# Side-chain chemistry at an antibody interface with an addiction module protein

A surface that mixes carboxylates with exposed hydrocarbon makes conflicting demands on a binder: charged groups need water or a polar partner, while their nonpolar neighbours favor burial. The site considered here, on an addiction module protein from Gammaproteobacteria, presents this mixture across helical segments and the proline-containing loop between them. The binder is an antibody Fv. All structures and outcomes below are computed, not measured, and come from a model that evaluates predicted interfaces.

Target sequence: MSAQTLRQQVHHIADELPPEATWDDVLYQVELHASIERGLAQVRAGNTIPAEDVRAQLQAELKATQ

Starting design: VH: QVQLVQSGAEVKKPGASVKVSCKAFYYTFTYYPIHWVRQAPGQGLEWVGWIRVDGGKTRYAQKFQGRVTMTRDTSISTAYMELSRLRSDDTAVYYCARQHGGNFAITIGYWGQGTMVTVSS VL: DIQMTQSPSSVSASVGDRVTIACQASQSVSNYLNWYQQRPGKAPQLLIYKASNLQSGVPSRFSGSGSGTDFTLTINSLQPEDFATYYCQQGYYYPATFGGGTKLEIK

A model of the two together, with the target as the first chain:
């Protein structure tokens, strides 16, 4: 399921490319998604004080990219 | 809640420069570009440019190219816009604002309170 | 640059009214059209992004529609706090450009 989810996200990124987008813009978006996912992984692993506001904010920002 | 707090009002003479600061709170500063948008008194909104906080890459509207410089200091979560060779028609409120999400298109989600810059002889 | 034309430039309405505001782009901007509200003396606030998506915290009486060149912001059952200036903005081409604004006044 995660492989299908990533594939769907990559297709969405491609579909949402504006006409002046560059490879640097694509790289930036991929790095941003990875950074958000690393943050969520730390929260799931208990490496931070559980804060539903922080988790909700990260999840909302991820949704806004889609 | 995401918050952007800007430096205070500035009065400048033509030919001078101004540097406006914008401190970010309550989100990961490096995740999102900071946009700068200005509004002349009684007028509409005009996009000046953006800075990607991670890496410092900038993009400026062509009319400001060569006069505007956008920078940031990640250690204090602060973005800056400097406008040089000021003219009277640069009189405006200058807003910093955060990109709404991680998408490619320009969508501005969260705005600072604005900084009035007045240029008069 | 992409020209964004808003109409009307101003509208006078009563609490409870339905108001529509139009925005036309000089060429297609796909669905990369955003709407902002600016109350007097305040910074703009995002209302609608990508033509029809409500920003978090925005009341459901606001809605957006359209794609390509023609877009509409609709306010159902106007409230006293809705008296403000509304701007559309395209983010598809550089530079991002804004409409001239629509001032919504209480009748």
């Amino acid at each position: 399921m995660s492989a299908q989810t990533l594939r769907q996200q990559v297709h969405h990124i491609a579909d949402e490319l504006p006409p002046e987008a560059t490879w640097d813009d694509v790289l930036y978006q991929v790095e941003l998604h990875a950074s958000i996912e690393r943050g969520l992984a730390q929260v799931r692993a208990g490496n931070t004080i559980p804060a539903e506001d922080v988790r909700a904010q990260l999840q909302a920002e991820l949704k806004a990219t889609q | 809640q995401v918050q952007l707090v800007q430096s205070g009002a500035e009065v400048k003479k033509p030919g001078a420069s101004v540097k406006v600061s914008c401190k970010a709170f309550y989100y990961t500063f490096t995740y999102y570009p900071i946009h700068w948008v200005r509004q002349a008194p009684g007028q509409g909104l005009e996009w000046v440019g953006w800075i990607r906080v991670d890496g410092g890459k900038t993009r400026y509207a062509q009319k400001f190219q060569g006069r505007v410089t956008m920078t940031r200091d990640t250690s204090i979560s602060t973005a800056y816009m400097e406008l040089s060779r000021l003219r009277s028609d640069d009189t405006a409120v200058y807003y910093c604002a955060r990109q709404h999400g991680g998408n490619f298109a320009i969508t501005i989600g969260y705005w600072g309170q604005g900084t009035m810059v007045t240029v008069s002889s | 640059d992409i020209q964004m034309t808003q109409s009307p430039s101003s509208v006078s309405a009563s609490v409870g009214d339905r108001v529509t505001i139009a925005c036309q782009a000089s060429q297609s901007v796909s669905n990369y059209l955003n709407w902002y509200q600016q109350r007097p003396g305040k910074a703009p606030q995002l209302l609608i992004y990508k033509a029809s998506n409500l920003q978090s915290g925005v009341p459901s009486r606001f809605s957006g529609s359209g794609s390509g060149t023609d877009f509409t912001l609709t306010i159902n059952s106007l409230q006293p706090e809705d008296f403000a200036t509304y701007y559309c903005q395209q983010g598809y081409y550089y530079p991002a450009t804004f409409g001239g604004g629509t001032k919504l006044e209480i009748k």

Numbering runs sequentially along each chain and follows no antibody convention. Binder residues are labelled heavy or light, and each step is made from, and compared with, the best design so far, called the incumbent.

## 1. Heavy G102D

Heavy Gly102, in CDR-H3, hydrogen-bonds through its backbone to target Gln29. With aspartate in its place, predicted binding is essentially unchanged, and the starting design remains the incumbent. The aspartate finds no lasting partner, and the pose shifts, taking heavy Tyr31 and Pro33 out of contact with target Tyr28. An added carboxylate appears to offer nothing here.

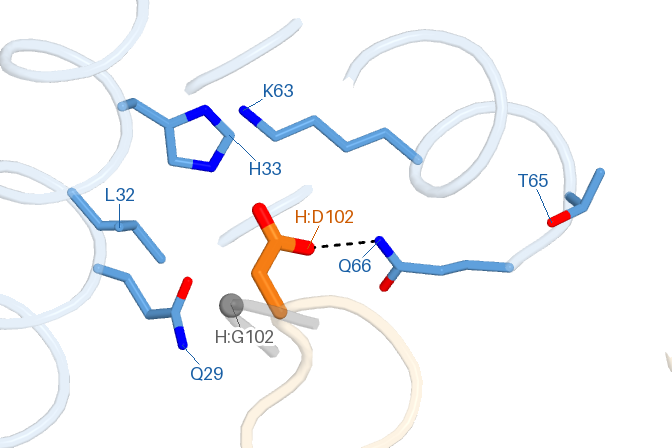
Heavy G102D is shown with the old residue in gray, the new one in orange and target residues, including Gln29, Leu32 and His33, in blue. Dashes in these pictures mark polar contacts in a single prediction; the text counts only contacts that most of the models share.

## 2. Light Y92K

Lysine replaces light Tyr92, a CDR-L3 residue that rests against target Pro18 and Pro19. Predicted binding is reduced, so tyrosine stays. The model cannot place this variant reliably, which leaves its contacts unknown. Proline rings pair well with aromatic faces, and a flexible cation is plausibly a poor substitute.

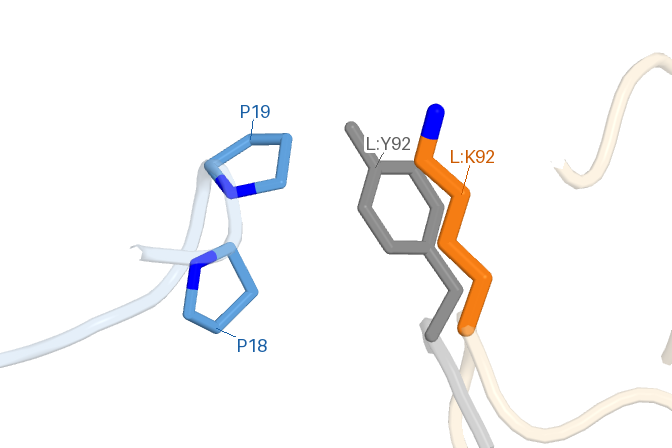
Light Y92K is shown beside target Pro18 and Pro19.

## 3. Heavy D54G + light Y92T

Two side chains shrink together: heavy Asp54 in CDR-H2, which has no stable target contact, and light Tyr92 on the proline pair. The combination is predicted to be tolerated but is not carried forward. The glycine is as unengaged as the aspartate, and the threonine reaches only target Pro19. An aromatic ring thus seems dispensable at light 92, although the two mutations could offset each other.

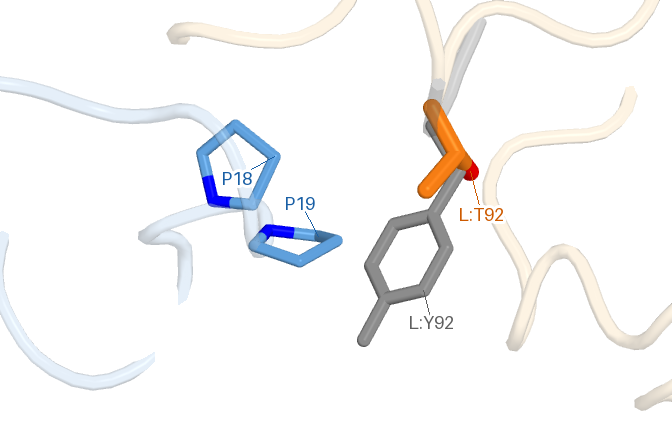
Light Y92T appears with target Pro18 and Pro19.

## 4. Heavy F104L

Heavy Phe104 in CDR-H3 touches target Ile13, Leu17, Pro18, Asp25, Val26 and Gln29. Mutation to leucine is predicted to improve binding, and the variant becomes the incumbent. Leucine sits against target Pro18, Asp25, Tyr28 and Gln29, while some contacts elsewhere disappear, including the salt bridge from heavy Arg52 to target Asp24. A smaller aliphatic group may fit more comfortably, but the contacts alone do not explain the gain.

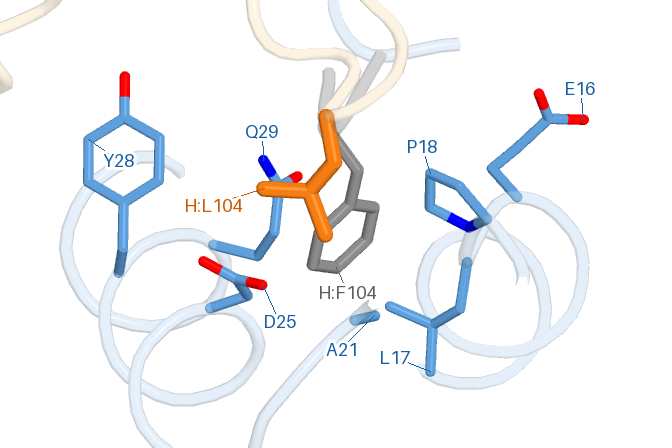
Heavy F104L is drawn among target residues including Leu17, Pro18, Asp25, Tyr28 and Gln29.

## 5. Heavy R52K

Heavy Arg52 in CDR-H2 now forms a salt bridge with target Asp25 and lies against target Tyr28. The lysine variant is predicted to bind far more weakly and is set aside. No dependable pose emerges. Since the charge is conserved, the loss probably reflects arginine's reach and flat guanidinium group, which can engage a carboxylate and an aromatic ring at once.

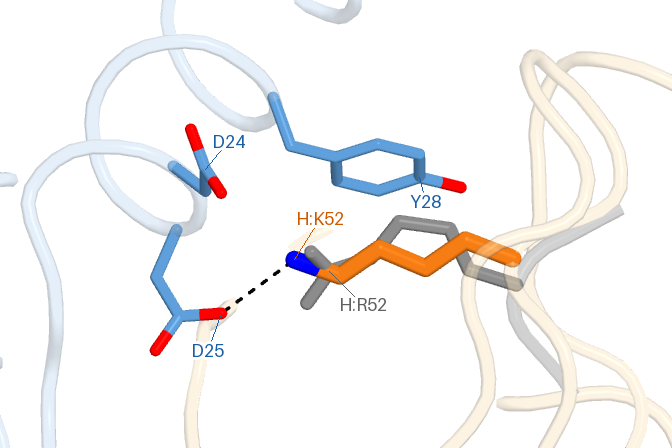
Heavy R52K is shown with target Asp24, Asp25 and Tyr28.

## 6. Heavy Y31F

This mutation removes the hydroxyl from heavy Tyr31 in CDR-H1, which contacts target Leu32, Ser35, Ile36 and Glu61 and makes a backbone hydrogen bond to target Tyr28. The variant comes out about level in the prediction, and the incumbent stands. Phenylalanine preserves these interactions and adds target Leu58, suggesting that the hydroxyl contributes little.

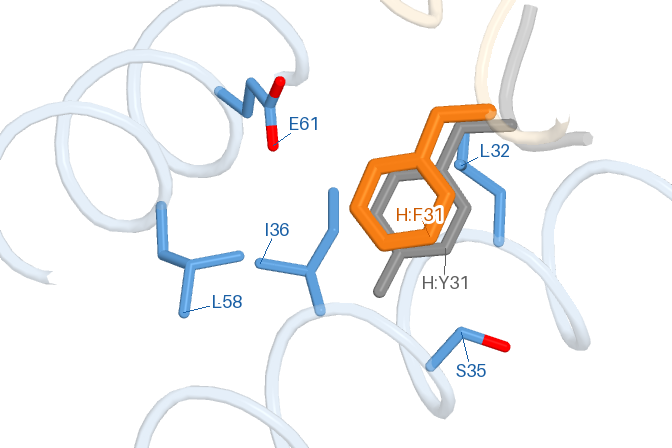
Heavy Y31F appears alongside target Leu32, Ser35, Ile36, Leu58 and Glu61.

## 7. Heavy R52M

Methionine, long and uncharged, takes the place of heavy Arg52 next to target Asp25 and Tyr28. The mutation is predicted to be severely damaging, and arginine is retained. The modelled complex is too uncertain to interpret, but methionine cannot form a salt bridge. Taken with the lysine result, this implies that neither a long side chain nor a positive charge is sufficient.

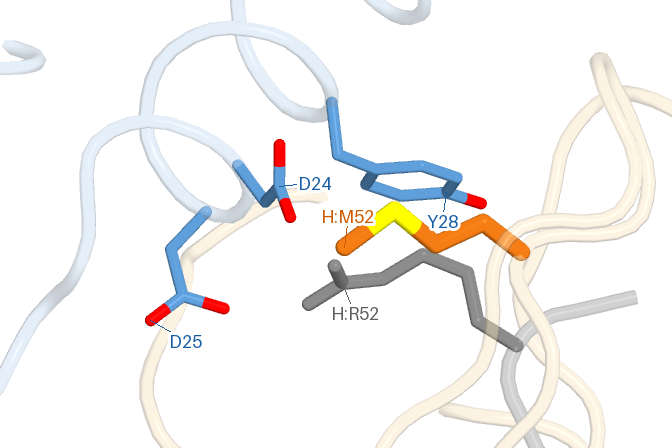
Heavy R52M is drawn near target Asp24, Asp25 and Tyr28.

## 8. Light Y92R

Light Tyr92, still against target Pro18 and Pro19, is exchanged for arginine. This variant comes out far behind in the prediction and is dropped. As with lysine, its placement is unresolved. Because threonine is tolerated in step 3, the likelier cause is a long, charged side chain beside the nonpolar prolines, more than the loss of the ring.

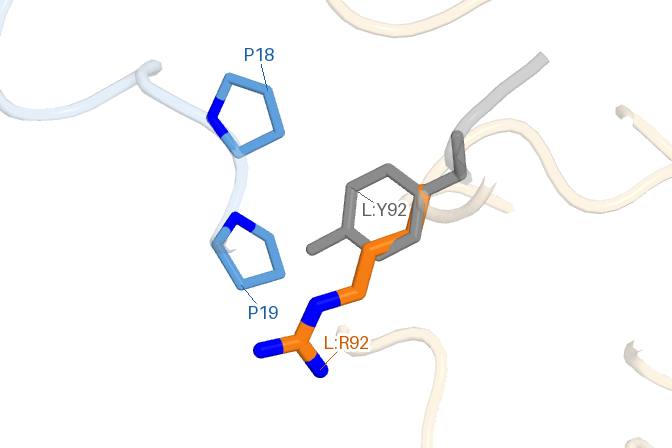
Light Y92R is shown next to target Pro18 and Pro19.

## 9. Heavy G102I

Isoleucine is introduced at heavy Gly102, whose only contact is its backbone hydrogen bond to target Gln29. Predicted binding is improved, and the mutation joins heavy F104L in the incumbent. The backbone keeps that bond and adds one to target Glu61, while the side chain meets target Leu32, Ile36 and Thr65. Heavy Tyr31 loses its contacts with target Tyr28 and Glu61. The benefit probably comes from covering nonpolar helix surface, for which glycine and aspartate are poorly equipped.

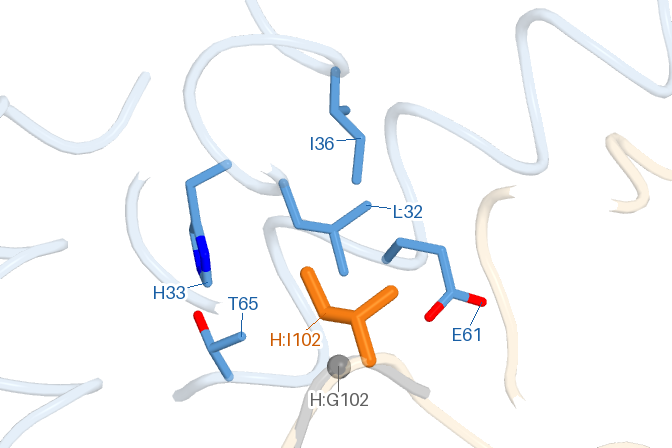
Heavy G102I is drawn with target Leu32, His33, Ile36, Glu61 and Thr65.

## 10. Heavy Y32F

In the incumbent, heavy Tyr32 of CDR-H1 touches and hydrogen-bonds to target Gln57 and Glu61. Phenylalanine leaves predicted binding much the same and is not adopted. It stays against Glu61 without either bond, while heavy Asn103 gains hydrogen bonds to target Glu16 and the Thr65 backbone. The lost bonds may be worth little, or the new ones may compensate.

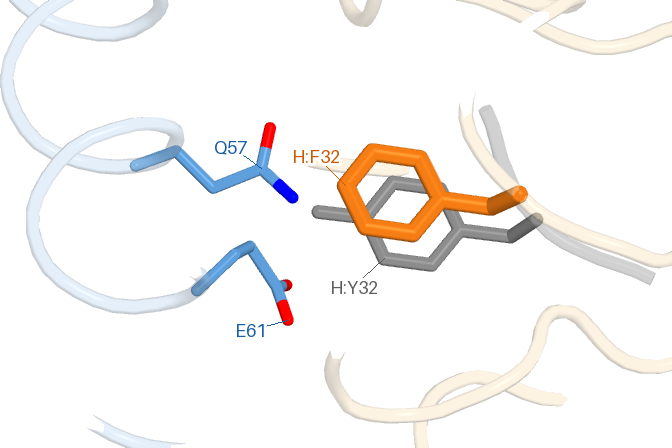
Heavy Y32F appears beside target Gln57 and Glu61.

## 11. Heavy D54L + heavy N103Y

Leucine replaces heavy Asp54, which has no persistent partner, and tyrosine replaces heavy Asn103, which only grazes target His12, Glu16, Gln29, Ala64 and Thr65. The pair is predicted to be advantageous, and both mutations enter the incumbent.

The leucine lies against target Glu31 and Leu32. The tyrosine spans target His12, Ile13, Glu16 and His33, hydrogen-bonding to the last, while heavy Lys57 loses its salt bridge to target Asp24. Greater burial and the removal of a carboxylate near an acidic surface are both plausible reasons, but this step cannot divide the credit.

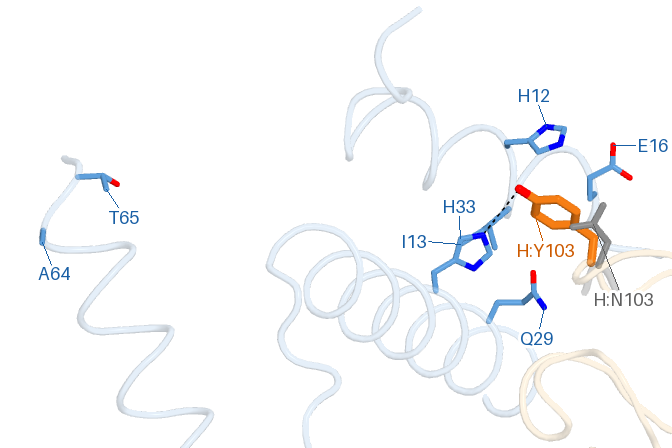
Heavy N103Y is shown among target residues including His12, Ile13, Glu16 and His33.

## 12. Light Y92W

Tryptophan enlarges the ring system at light Tyr92, the partner of target Pro18 and Pro19. It is predicted to be tolerated, without displacing the incumbent. The indole covers both prolines and extends to target Leu17. The position appears to accept uncharged side chains of quite different sizes, with no evident reward for extra contact.

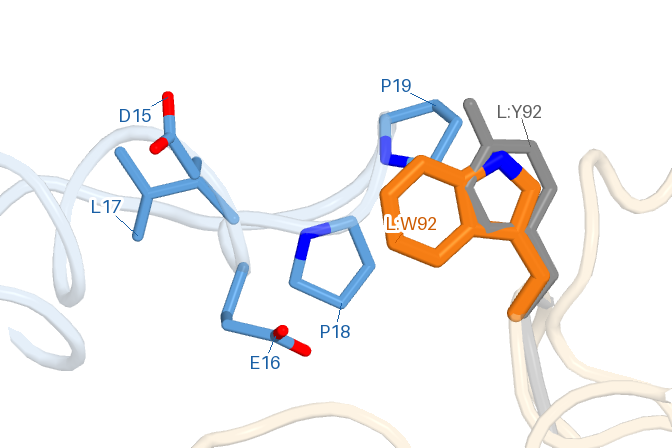
Light Y92W is shown near target Leu17, Pro18 and Pro19, with the old binder laid onto the new pose.

## 13. Heavy L104V

Heavy Leu104, in contact with target Pro18, Asp25, Tyr28 and Gln29, is shortened to valine. Predicted binding is effectively unchanged, so leucine remains. Valine trades target Tyr28 for Leu17, and the salt bridge between heavy Lys57 and target Asp24 returns. Either compact aliphatic residue seems to fill this space adequately.

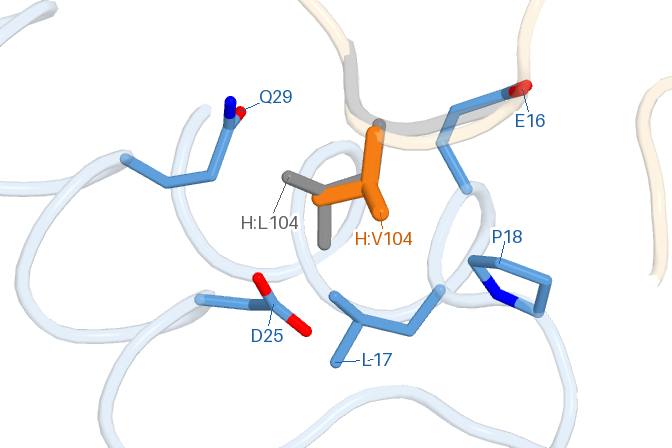
Heavy L104V appears with target Leu17, Pro18, Asp25 and Gln29, the old binder superposed on the new pose.

## 14. Heavy L104M + light Y94R

Methionine replaces heavy Leu104 amid target Pro18, Asp25, Tyr28 and Gln29. Arginine replaces light Tyr94 of CDR-L3, which leans on target Glu20 and hydrogen-bonds to it through the backbone. Together they are predicted to impair binding, and neither is kept.

Both new residues preserve the old contacts; methionine adds target Leu17, and arginine adds salt bridges to target Glu20 and Asp25. Elsewhere, however, heavy Ile102 loses target Leu32, light Tyr92 loses target Pro18, and light Tyr93 loses target Glu20. Disturbed packing may outweigh the new ion pairs, though neither mutation can be singled out.

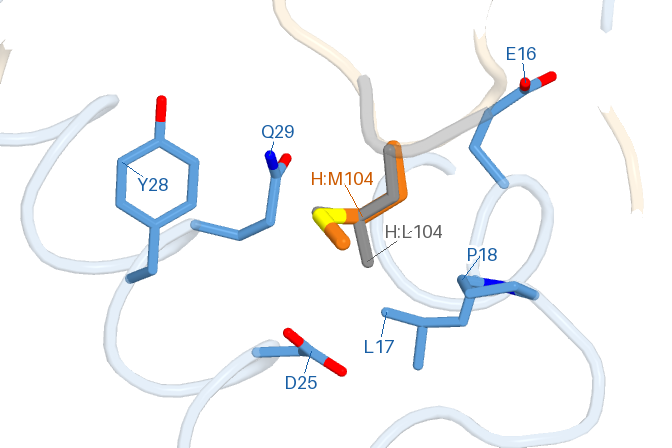
Heavy L104M is drawn with target Leu17, Pro18, Asp25, Tyr28 and Gln29, the old binder overlaid on the new pose.

## 15. Heavy Y103E

Glutamate is substituted for heavy Tyr103, which contacts target His12, Ile13 and Glu16 and hydrogen-bonds to target His33. The prediction puts the variant roughly level with the incumbent, which keeps its tyrosine. Glutamate merely brushes target Gln29, and heavy Lys57 regains its salt bridge to target Asp24. The tyrosine's contacts therefore look dispensable. This hints that heavy Leu54 matters more in step 11, although that mutation is never tested alone.

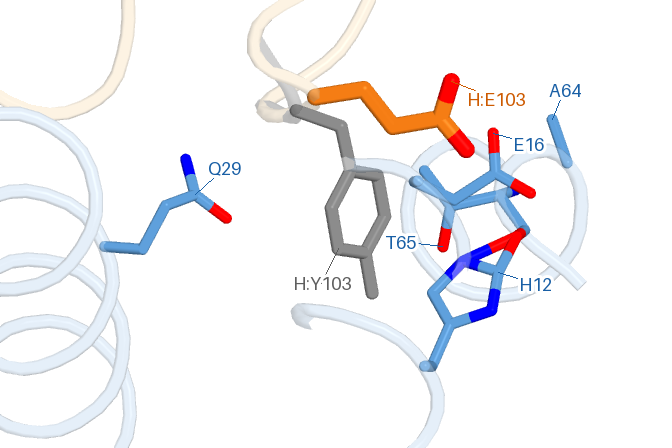
Heavy Y103E is shown near target His12, Glu16 and Gln29, with the old binder superposed on the new pose.

## 16. Heavy Y31N

Heavy Tyr31, which by now touches only target Ile36, becomes asparagine. Predicted binding is about the same, and the mutation is not taken up. Asparagine maintains the contact, and heavy His100 gains a hydrogen bond to target Glu61. In this background, the position apparently has no need of a ring.

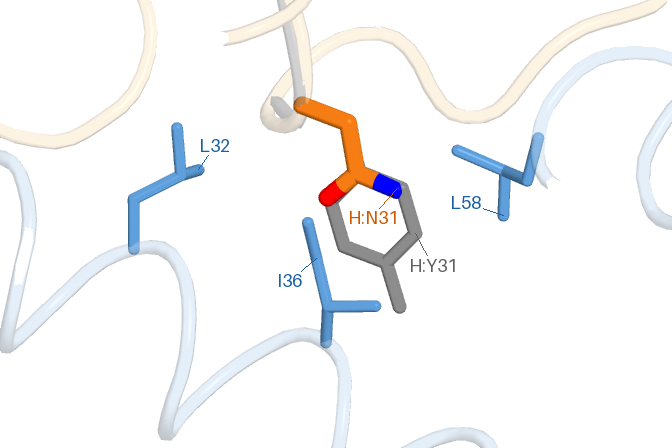
Heavy Y31N appears with target Leu32, Ile36 and Leu58, the old binder laid onto the new pose.

## The resulting design and the preferences of the site

The best design overall is the incumbent from step 11, carrying heavy D54L + G102I + N103Y + F104L with an unaltered light chain. It is predicted to bind far more tightly than the starting design, and its interface is modelled with confidence.

Final design: VH: QVQLVQSGAEVKKPGASVKVSCKAFYYTFTYYPIHWVRQAPGQGLEWVGWIRVLGGKTRYAQKFQGRVTMTRDTSISTAYMELSRLRSDDTAVYYCARQHGIYLAITIGYWGQGTMVTVSS VL: DIQMTQSPSSVSASVGDRVTIACQASQSVSNYLNWYQQRPGKAPQLLIYKASNLQSGVPSRFSGSGSGTDFTLTINSLQPEDFATYYCQQGYYYPATFGGGTKLEIK

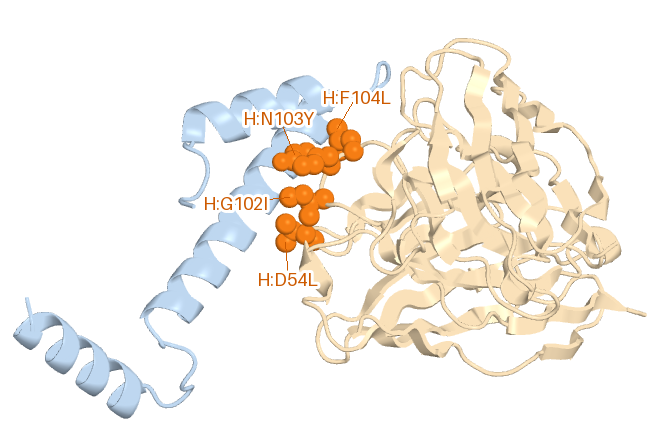
The whole final complex is shown with the target in pale blue, the binder in pale orange and the side chains that differ from the start as orange spheres.

The predictions favor a specific charged anchor accompanied by aliphatic packing. The anchor is heavy Arg52, set against target Asp25 and Tyr28. The packing comes from isoleucine at heavy 102, over target Leu32, His33 and Ile36, and from leucine or valine in preference to phenylalanine at heavy 104, between target Pro18 and Gln29. Heavy Leu54 and Tyr103 are favored as a pair, although heavy 103 also accepts glutamate, and heavy 31 is similarly permissive.

On the light chain, Tyr32 and Lys50 supply polar partners for target Glu16, though neither is varied here. Light Tyr92, Tyr93 and Tyr94 cover the target loop from Pro18 to Glu20, with an uncharged side chain preferred at light 92.

The predictions argue against lysine or methionine at heavy 52, lysine or arginine at light 92, and the combination heavy L104M + light Y94R. Acidic as this site is, none of the variants that add a positive charge comes out ahead in the prediction. The favored approach is to keep the existing arginine and cover the nearby nonpolar surface with side chains of suitable size.